# Mutating a minibinder against a Vibrio DUF386 protein

This site on a DUF386 domain-containing protein from Vibrio mixes aromatic and aliphatic side chains with charged and polar ones. A binder has to cover the greasy patches while replacing the hydrogen bonds that their polar neighbors would otherwise make with water. All structures and changes in binding described here came from computation, not experiment.

Target sequence: MILGNLNDINLKNDIPEQIWNALKFVRDNDLNKLDDGRYNIDGDNLFINVMTVDSVSKDSKSCELHRNYADIQILIEGEELMEYATSREEFLPVTEYDATNDFQSINPTGGVSTLILKPNMFAVFYPNEPHKPTCFINEIKTIRKAVLKVHTNFLQKLI

Starting binder, 63 residues: SNVKVELNGVEYTLDEAKAKVAAEPSKYGIAVLKFGQKLGKDPRYADAVKEAQAVLVRAYFDQ

Structure prediction before any mutation:
């Protein structure tokens, strides 16, 4: 897991090169110029989902994990709480793994950490890292966010 | 690719679009993301749009 800020002048030196390269469009452009939806950069290997959603109680949903993608979750507007677990193998399945959507709901049995995001902050969740995004801090908020999906193929091959 | 490329309301050939993106990446970065979003959902053009977008993305990154 990586917690960063797009406005950090040291960002290039503090993150892996493949994550820096995946962020190129996000770093260089104003995502507020995009409508909500999916935007492909390299087909299914690298794409952005832009969304406007209401945050929810952290207690109203389970953690999620992905096997074939890293998530780079970027807050555009609002405020966001996320939960994160470092133990990739200490969980109880809530659902079976959905290979079509690369998705599984789980409940961590190890320790959970809390992340607080403000606009231009981002969190990187590698494959098999449990996370619970889109939670409110104190009260329900409408938030705008982008989720950059980075396939393991792209993590190995840099543009 | 045979697909025409629309960037910021103007149609180009793929070669023309590649040159525009390489010369002015800050002007065309968002347009590259928007390119083919609607047309790329059409199965008749999806592969050609995917190929054309890869060319434009490469031109963008080479800056």
């Amino acid at each position: 897991m990586i917690l960063g800020n797009l406005n950090d002048i040291n960002l290039k030196n503090d993150i892996p090169e493949q994550i820096w390269n995946a962020l190129k469009f996000v770093r260089d452009n104003d995502l507020n110029k995009l409508d909500d939806g999916r935007y492909n950069i390299d087909g299914d290997n690298l794409f952005i989902n832009v969304m406007t959603v209401d945050s929810v109680s952290k207690d109203s949903k389970s953690c999620e994990l992905h096997r074939n993608y890293a998530d780079i979750q970027i807050l555009i507007e609002g405020e966001e709480l996320m939960e994160y677990a470092t133990s990739r193998e200490e969980f109880l399945p809530v659902t079976e793994y959905d290979a079509t959507n690369d998705f599984q709901s789980i409940n961590p049995t190890g320790g959970v950490s809390t992340l607080i995001l403000k606009p231009n902050m981002f969190a990187v969740f590698y494959p098999n890292e449990p996370h619970k995004p889109t939670c409110f801090i104190n009260e329900i908020k409408t938030i705008r966010k982008a989720v950059l999906k980075v396939h393991t193929n792209f993590l190995q091959k840099l543009i | 690719s045979n697909v025409k490329v629309e960037l910021n309301g103007v149609e180009y050939t793929l070669d023309e679009a590649k040159a525009k993106v390489a010369a002015e990446p800050s002007k065309y970065g968002i347009a590259v993301l928007k390119f083919g979003q609607k047309l790329g959902k059409d199965p008749r053009y999806a592969d050609a749009v995917k190929e054309a977008q890869a060319v434009l993305v490469r031109a963008y990154f080479d800056q």

The starting binder, which served as the first lead, met the target through its second and third helices. Each candidate was made by mutating the current lead and was compared with it.

## I30A

I30A was predicted to destabilize the complex. In helix 2 of the binder, I30 had rested against target N29, K33 and L34, whereas the alanine variant could not be placed reliably. A methyl group was probably too short to cover that surface.

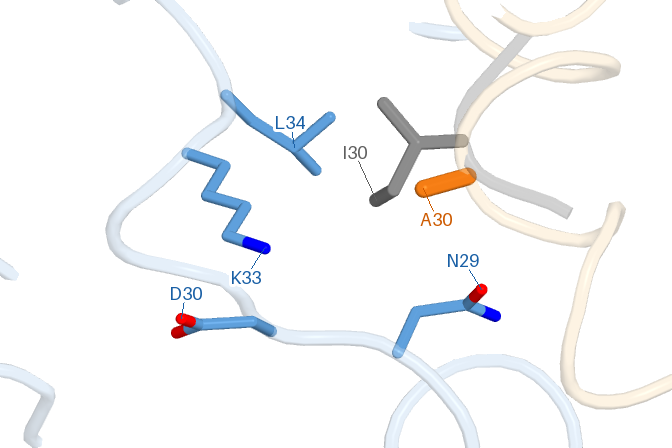
I30A beside target N29, D30, K33 and L34, with the old side chain gray, the new one orange and target residues blue. In every panel, a dashed line is a polar contact in that particular model; a bond that most other predictions lack is treated as absent in the text.

## L33F

Predicted affinity fell with L33F. Binder L33, also in helix 2, had sat among target F25, L34, Y39 and I41, and the mutant's position was uncertain. Phenylalanine is also hydrophobic, so the likely problem was fitting a larger, rigid ring into this patch.

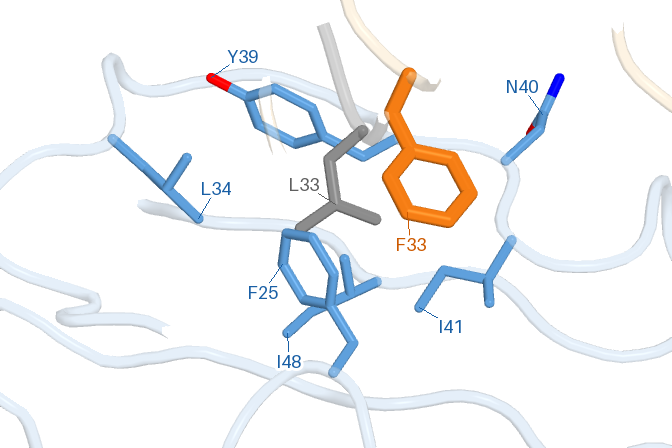
L33F with target F25, L34, Y39 and I41.

## V32A/K34M/Q37P

V32A/K34M/Q37P was inferior by the score, and its binding mode was unresolved. Binder V32 had touched target F25, while binder K34 and Q37 had hydrogen-bonded to the backbone of target K33 and R38, respectively. The new side chains could not donate those bonds, and proline may have distorted helix 2, but the individual effects were inseparable.

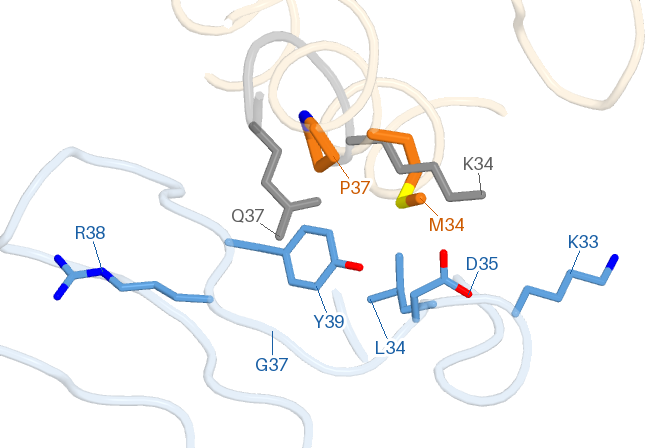
K34M and Q37P near target K33, L34, R38 and Y39.

## Q53G/R58Y

Q53G/R58Y was expected to reduce affinity, and no dependable complex emerged. In helix 3, binder Q53 had hydrogen-bonded to the backbone of target N40, while binder R58 had no lasting contact. Glycine removes that bonding group and tends to loosen helices, although the tyrosine could also have contributed.

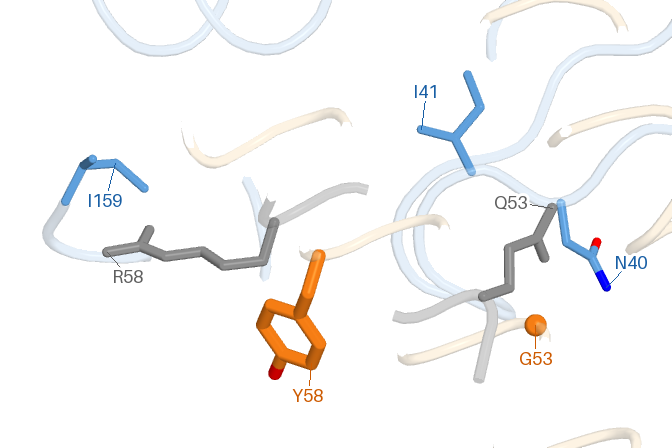
Q53G and R58Y with target N40, I41 and I159.

## Y60N

With Y60N, predicted affinity dropped. Binder Y60 in helix 3 had lain against target K24 and F25 and hydrogen-bonded to target D28 and N29. The variant found no convincing placement, perhaps because asparagine offers polarity without tyrosine's reach or broad ring.

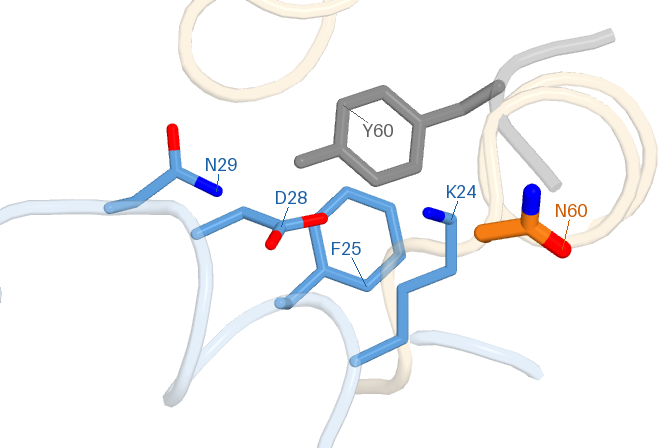
Y60N, overlaid on the lead's pose, with target K24, F25, D28 and N29.

## A23K/S26E

A23K/S26E was predicted to stabilize the complex greatly and became the current lead. Binder position 23 in helix 1 stayed clear of the target, while the new E26 in helix 2 touched target D28.

Elsewhere, binder V57 reached target F154, and the backbones of binder I30 and Y60 gained hydrogen bonds to target N29 and N21, respectively. Binder I30 left target K33, and binder F61 left target K24. Contact between two acidic residues hardly explains the gain, so the pair may have helped by reseating the helices.

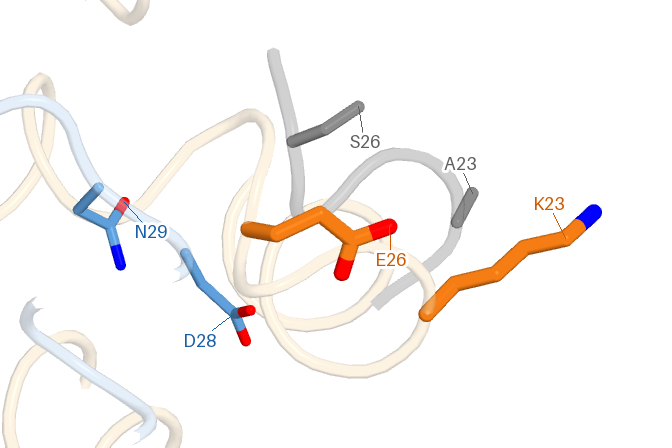
S26E and A23K, shown with target D28 and N29.

## L33D/F61N

L33D/F61N was far inferior by the score and lacked a credible binding mode. Binder L33 had contacted target F25, L34 and Y39, and binder F61 in helix 3 had nestled among target N21, A22, L46 and F154. Both mutations put polar groups against largely nonpolar surfaces, probably a costly exchange.

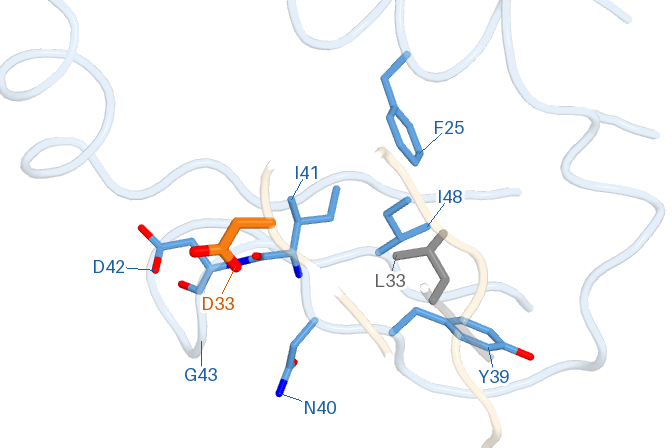
L33D, overlaid on the lead's pose, with target F25, Y39, I41 and D42.

## Q37R/Q53V/Y60R

Predicted affinity fell steeply with Q37R/Q53V/Y60R, and the binder's placement became unclear. In the lead, binder Q37, Q53 and Y60 had hydrogen-bonded to target Y39, the N40 backbone and D28, respectively. Valine has no bonding side chain, and arginine differs in shape from both residues it replaced. Any of the three could have been responsible.

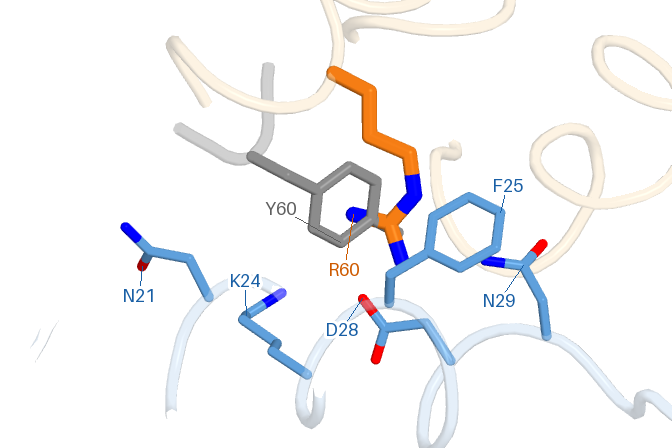
Y60R, overlaid on the lead's pose, with target N21, K24, F25 and D28.

## G29H/Q37W

G29H/Q37W was expected to reduce affinity severely and yielded no trustworthy complex. Binder G29 in helix 2 had only grazed target F25 and N29, so histidine may have lacked room. Tryptophan also added bulk where binder Q37 had bonded to target Y39.

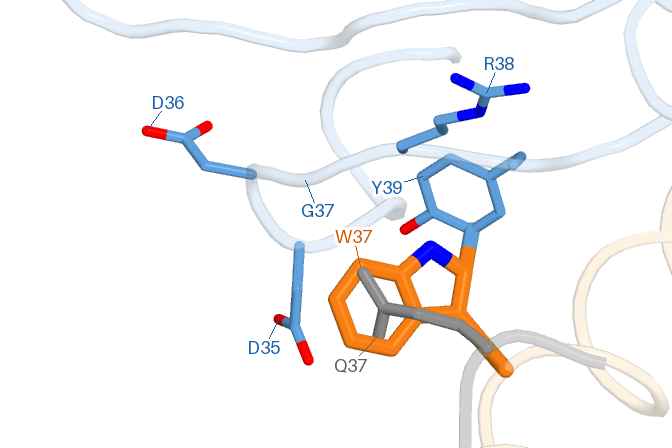
Q37W beside target D36, G37, R38 and Y39.

## F61V

F61V lowered predicted affinity. Valine still touched target F154 but missed N21, A22 and L46, suggesting that it underfilled the space. Binder L33 gained contact with target I41, but binder V57 lost target F154, and binder Y60 lost its hydrogen bonds to target N21 and D28.

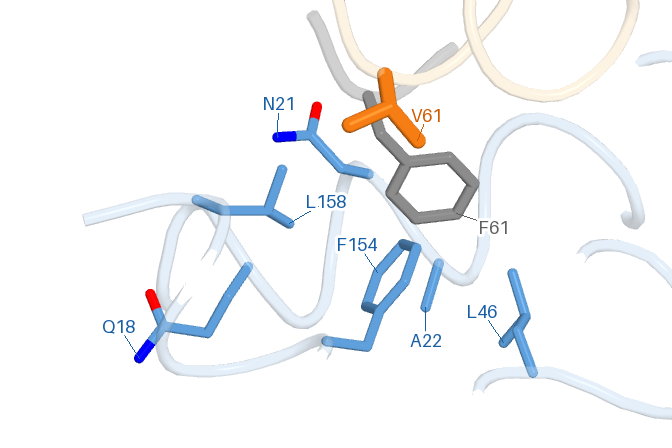
F61V among target N21, A22, L46 and F154.

## E26P/I30T/Y60S

E26P/I30T/Y60S was predicted to destabilize the complex strongly, leaving its arrangement in doubt. Proline replaced the binder glutamate beside target D28, threonine brought polarity to the contact with target L34, and serine removed the ring covering target K24 and F25. The loss was consistent with I30A and Y60N, but could not be assigned to one mutation.

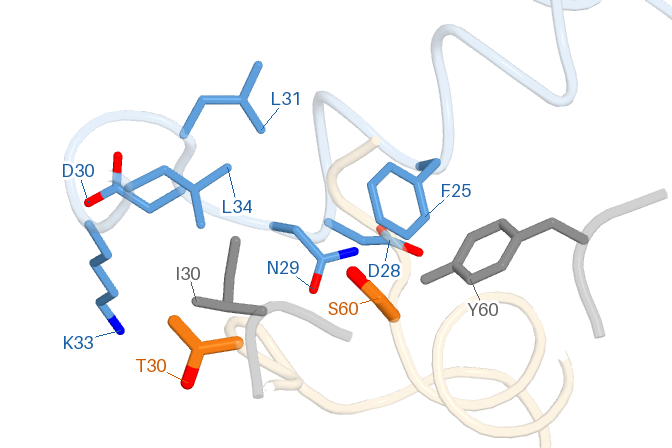
Y60S and I30T, overlaid on the lead's pose, with target F25, D28, N29 and L34.

## F61L

Predicted affinity declined sharply with F61L. Leucine lay against target K24 instead of occupying phenylalanine's place by target A22, L46 and F154. Binder V32 and V57 picked up target F25, and binder I30 regained target K33, but the backbone hydrogen bonds to target N21 and N29 disappeared. Together with F61V, this suggested that hydrophobicity alone could not replace the aromatic ring.

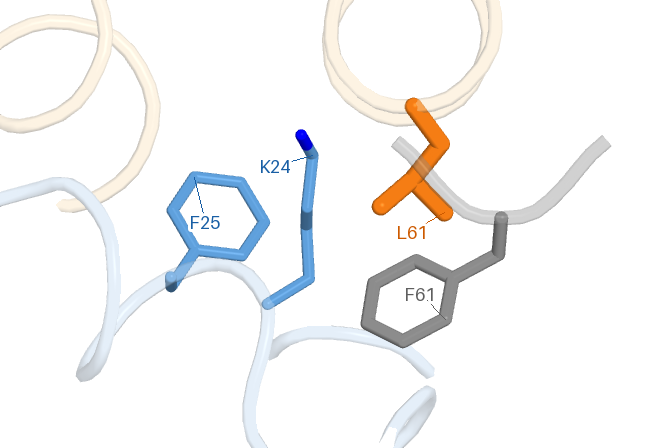
F61L with target K24 and F25, the old binder overlaid on the new pose.

## L33R/Q63Y

L33R/Q63Y was markedly inferior by the score, with no reliable placement. Arginine brought a long, charged side chain to the patch formed by target F25, L34 and Y39. Binder Q63, at the chain's end, had merely brushed target E17 and N21, making position 33 the likelier, though unproven, cause.

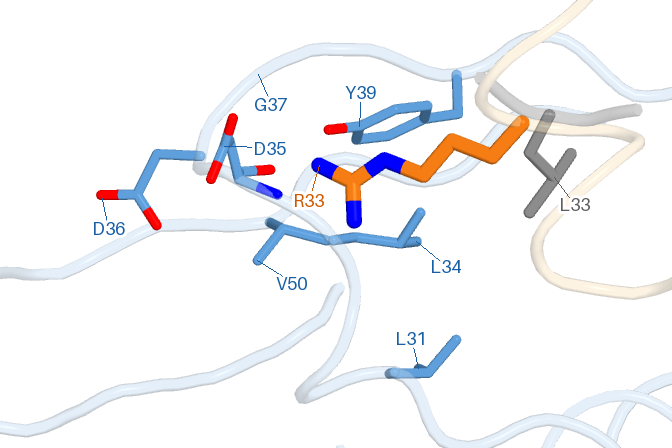
L33R, overlaid on the lead's pose, with target L31, L34, D36 and Y39.

## Y12F

Y12F was expected to enhance affinity and was carried forward. Neither residue at this position in the binder's second strand made a persistent target contact, so the interface did not explain the result. Removing the hydroxyl may have suited the binder's own packing.

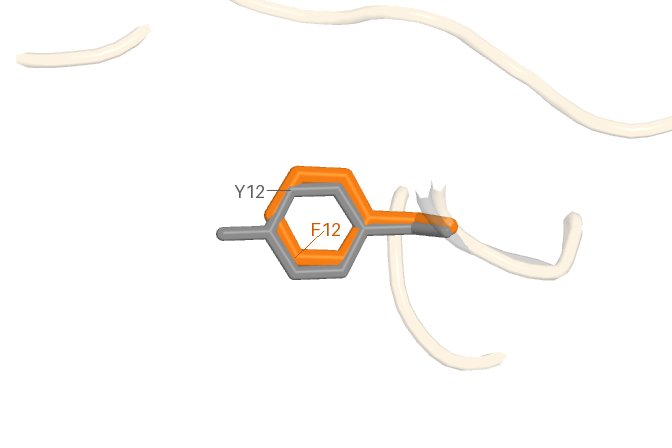
Y12F, with no target residue near enough to be drawn.

## G29E

G29E caused a large fall in predicted affinity. Binder G29 had just skimmed target N29, and the glutamate variant had no well-defined position. Crowding would fit both this result and the earlier histidine candidate, and repulsion from target D28 or D30 may have added to it here.

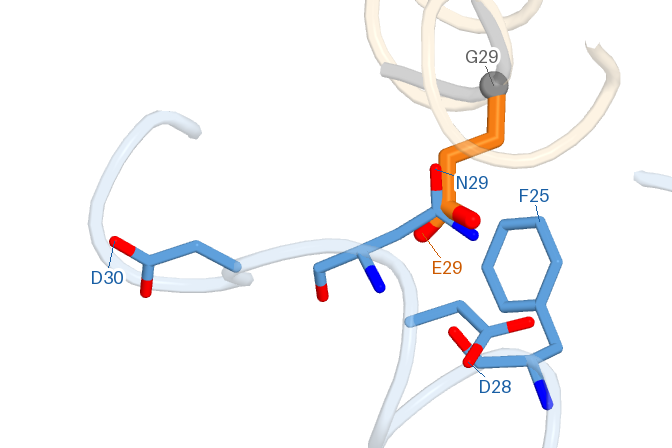
G29E, overlaid on the lead's pose, with target F25, D28, N29 and D30.

## A52L/V55A/D62E

Predicted affinity rose with A52L/V55A/D62E, which became the current lead. Binder positions 52 and 55 in helix 3 remained off the interface. In the terminal loop, the longer E62 formed a salt bridge with target K157 that aspartate had not made. Binder I30 also gained target L31, and binder F61 gained target Q18. The benefit belonged to the three mutations together.

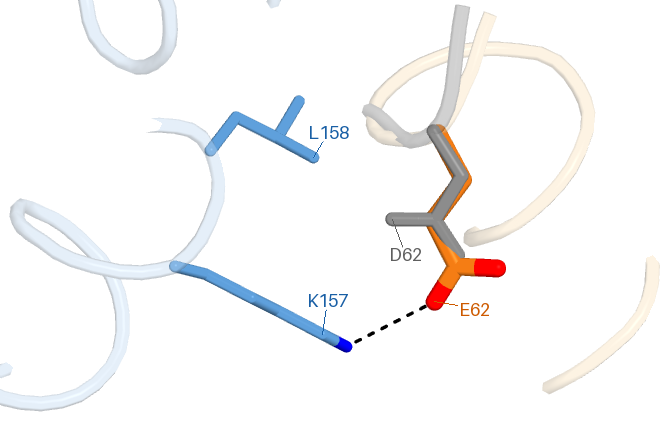
D62E near target K157 and L158.

## E62Q

E62Q left predicted affinity essentially unchanged, so the lead kept glutamate. The neutral amide lost the salt bridge to target K157, while the backbone of binder F61 gained a hydrogen bond to target Q18. Either the bridge contributed little or the new bond compensated.

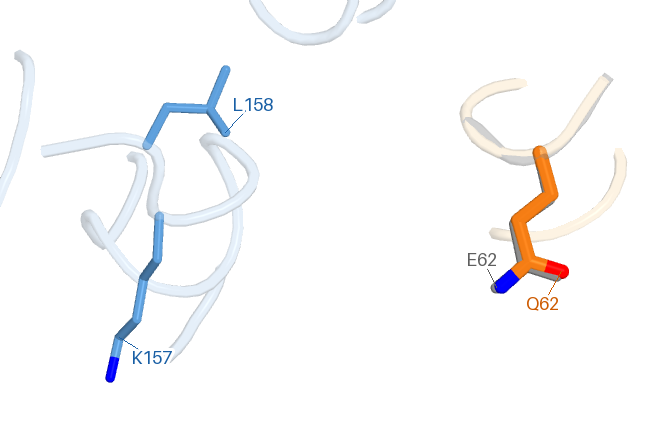
E62Q near target K157 and L158.

## What this target asks of a binder

The best design carried Y12F/A23K/S26E/A52L/V55A/D62E. It was far superior to the start by the score, and its interface was modelled with confidence.

Final sequence: SNVKVELNGVEFTLDEAKAKVAKEPEKYGIAVLKFGQKLGKDPRYADAVKELQAALVRAYFEQ

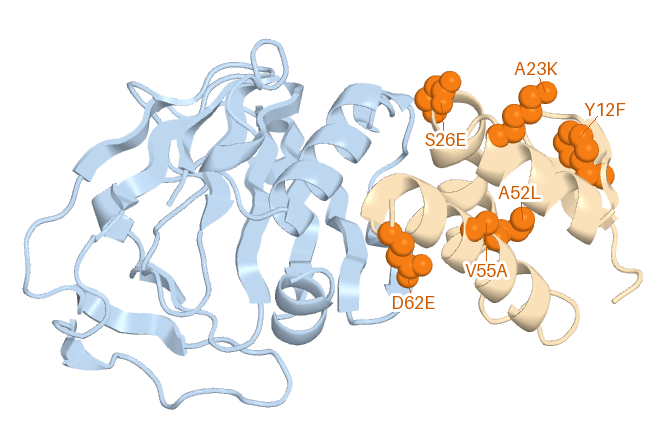
The final complex, with the target pale blue, the binder pale orange and side chains that differ from the start as orange spheres.

In binder helix 2, the predictions favored isoleucine at 30 against target N29, L31 and L34, leucine at 33 against target F25, L34 and Y39, and glycine at 29. In helix 3, they favored tyrosine at 60, covering target K24 and F25 while bonding to D28 and N29, and phenylalanine at 61 against target A22, L46 and F154. Binder K34, Q37 and Q53 supplied further hydrogen bonds, though none was tested alone.

The predictions argued against shrinking binder residues 30, 60 or 61, enlarging 29, or placing a ring, and probably a charge, at 33. They tolerated glutamate or glutamine at 62, and favored keeping the central contact residues while varying the interface rim and positions away from the target.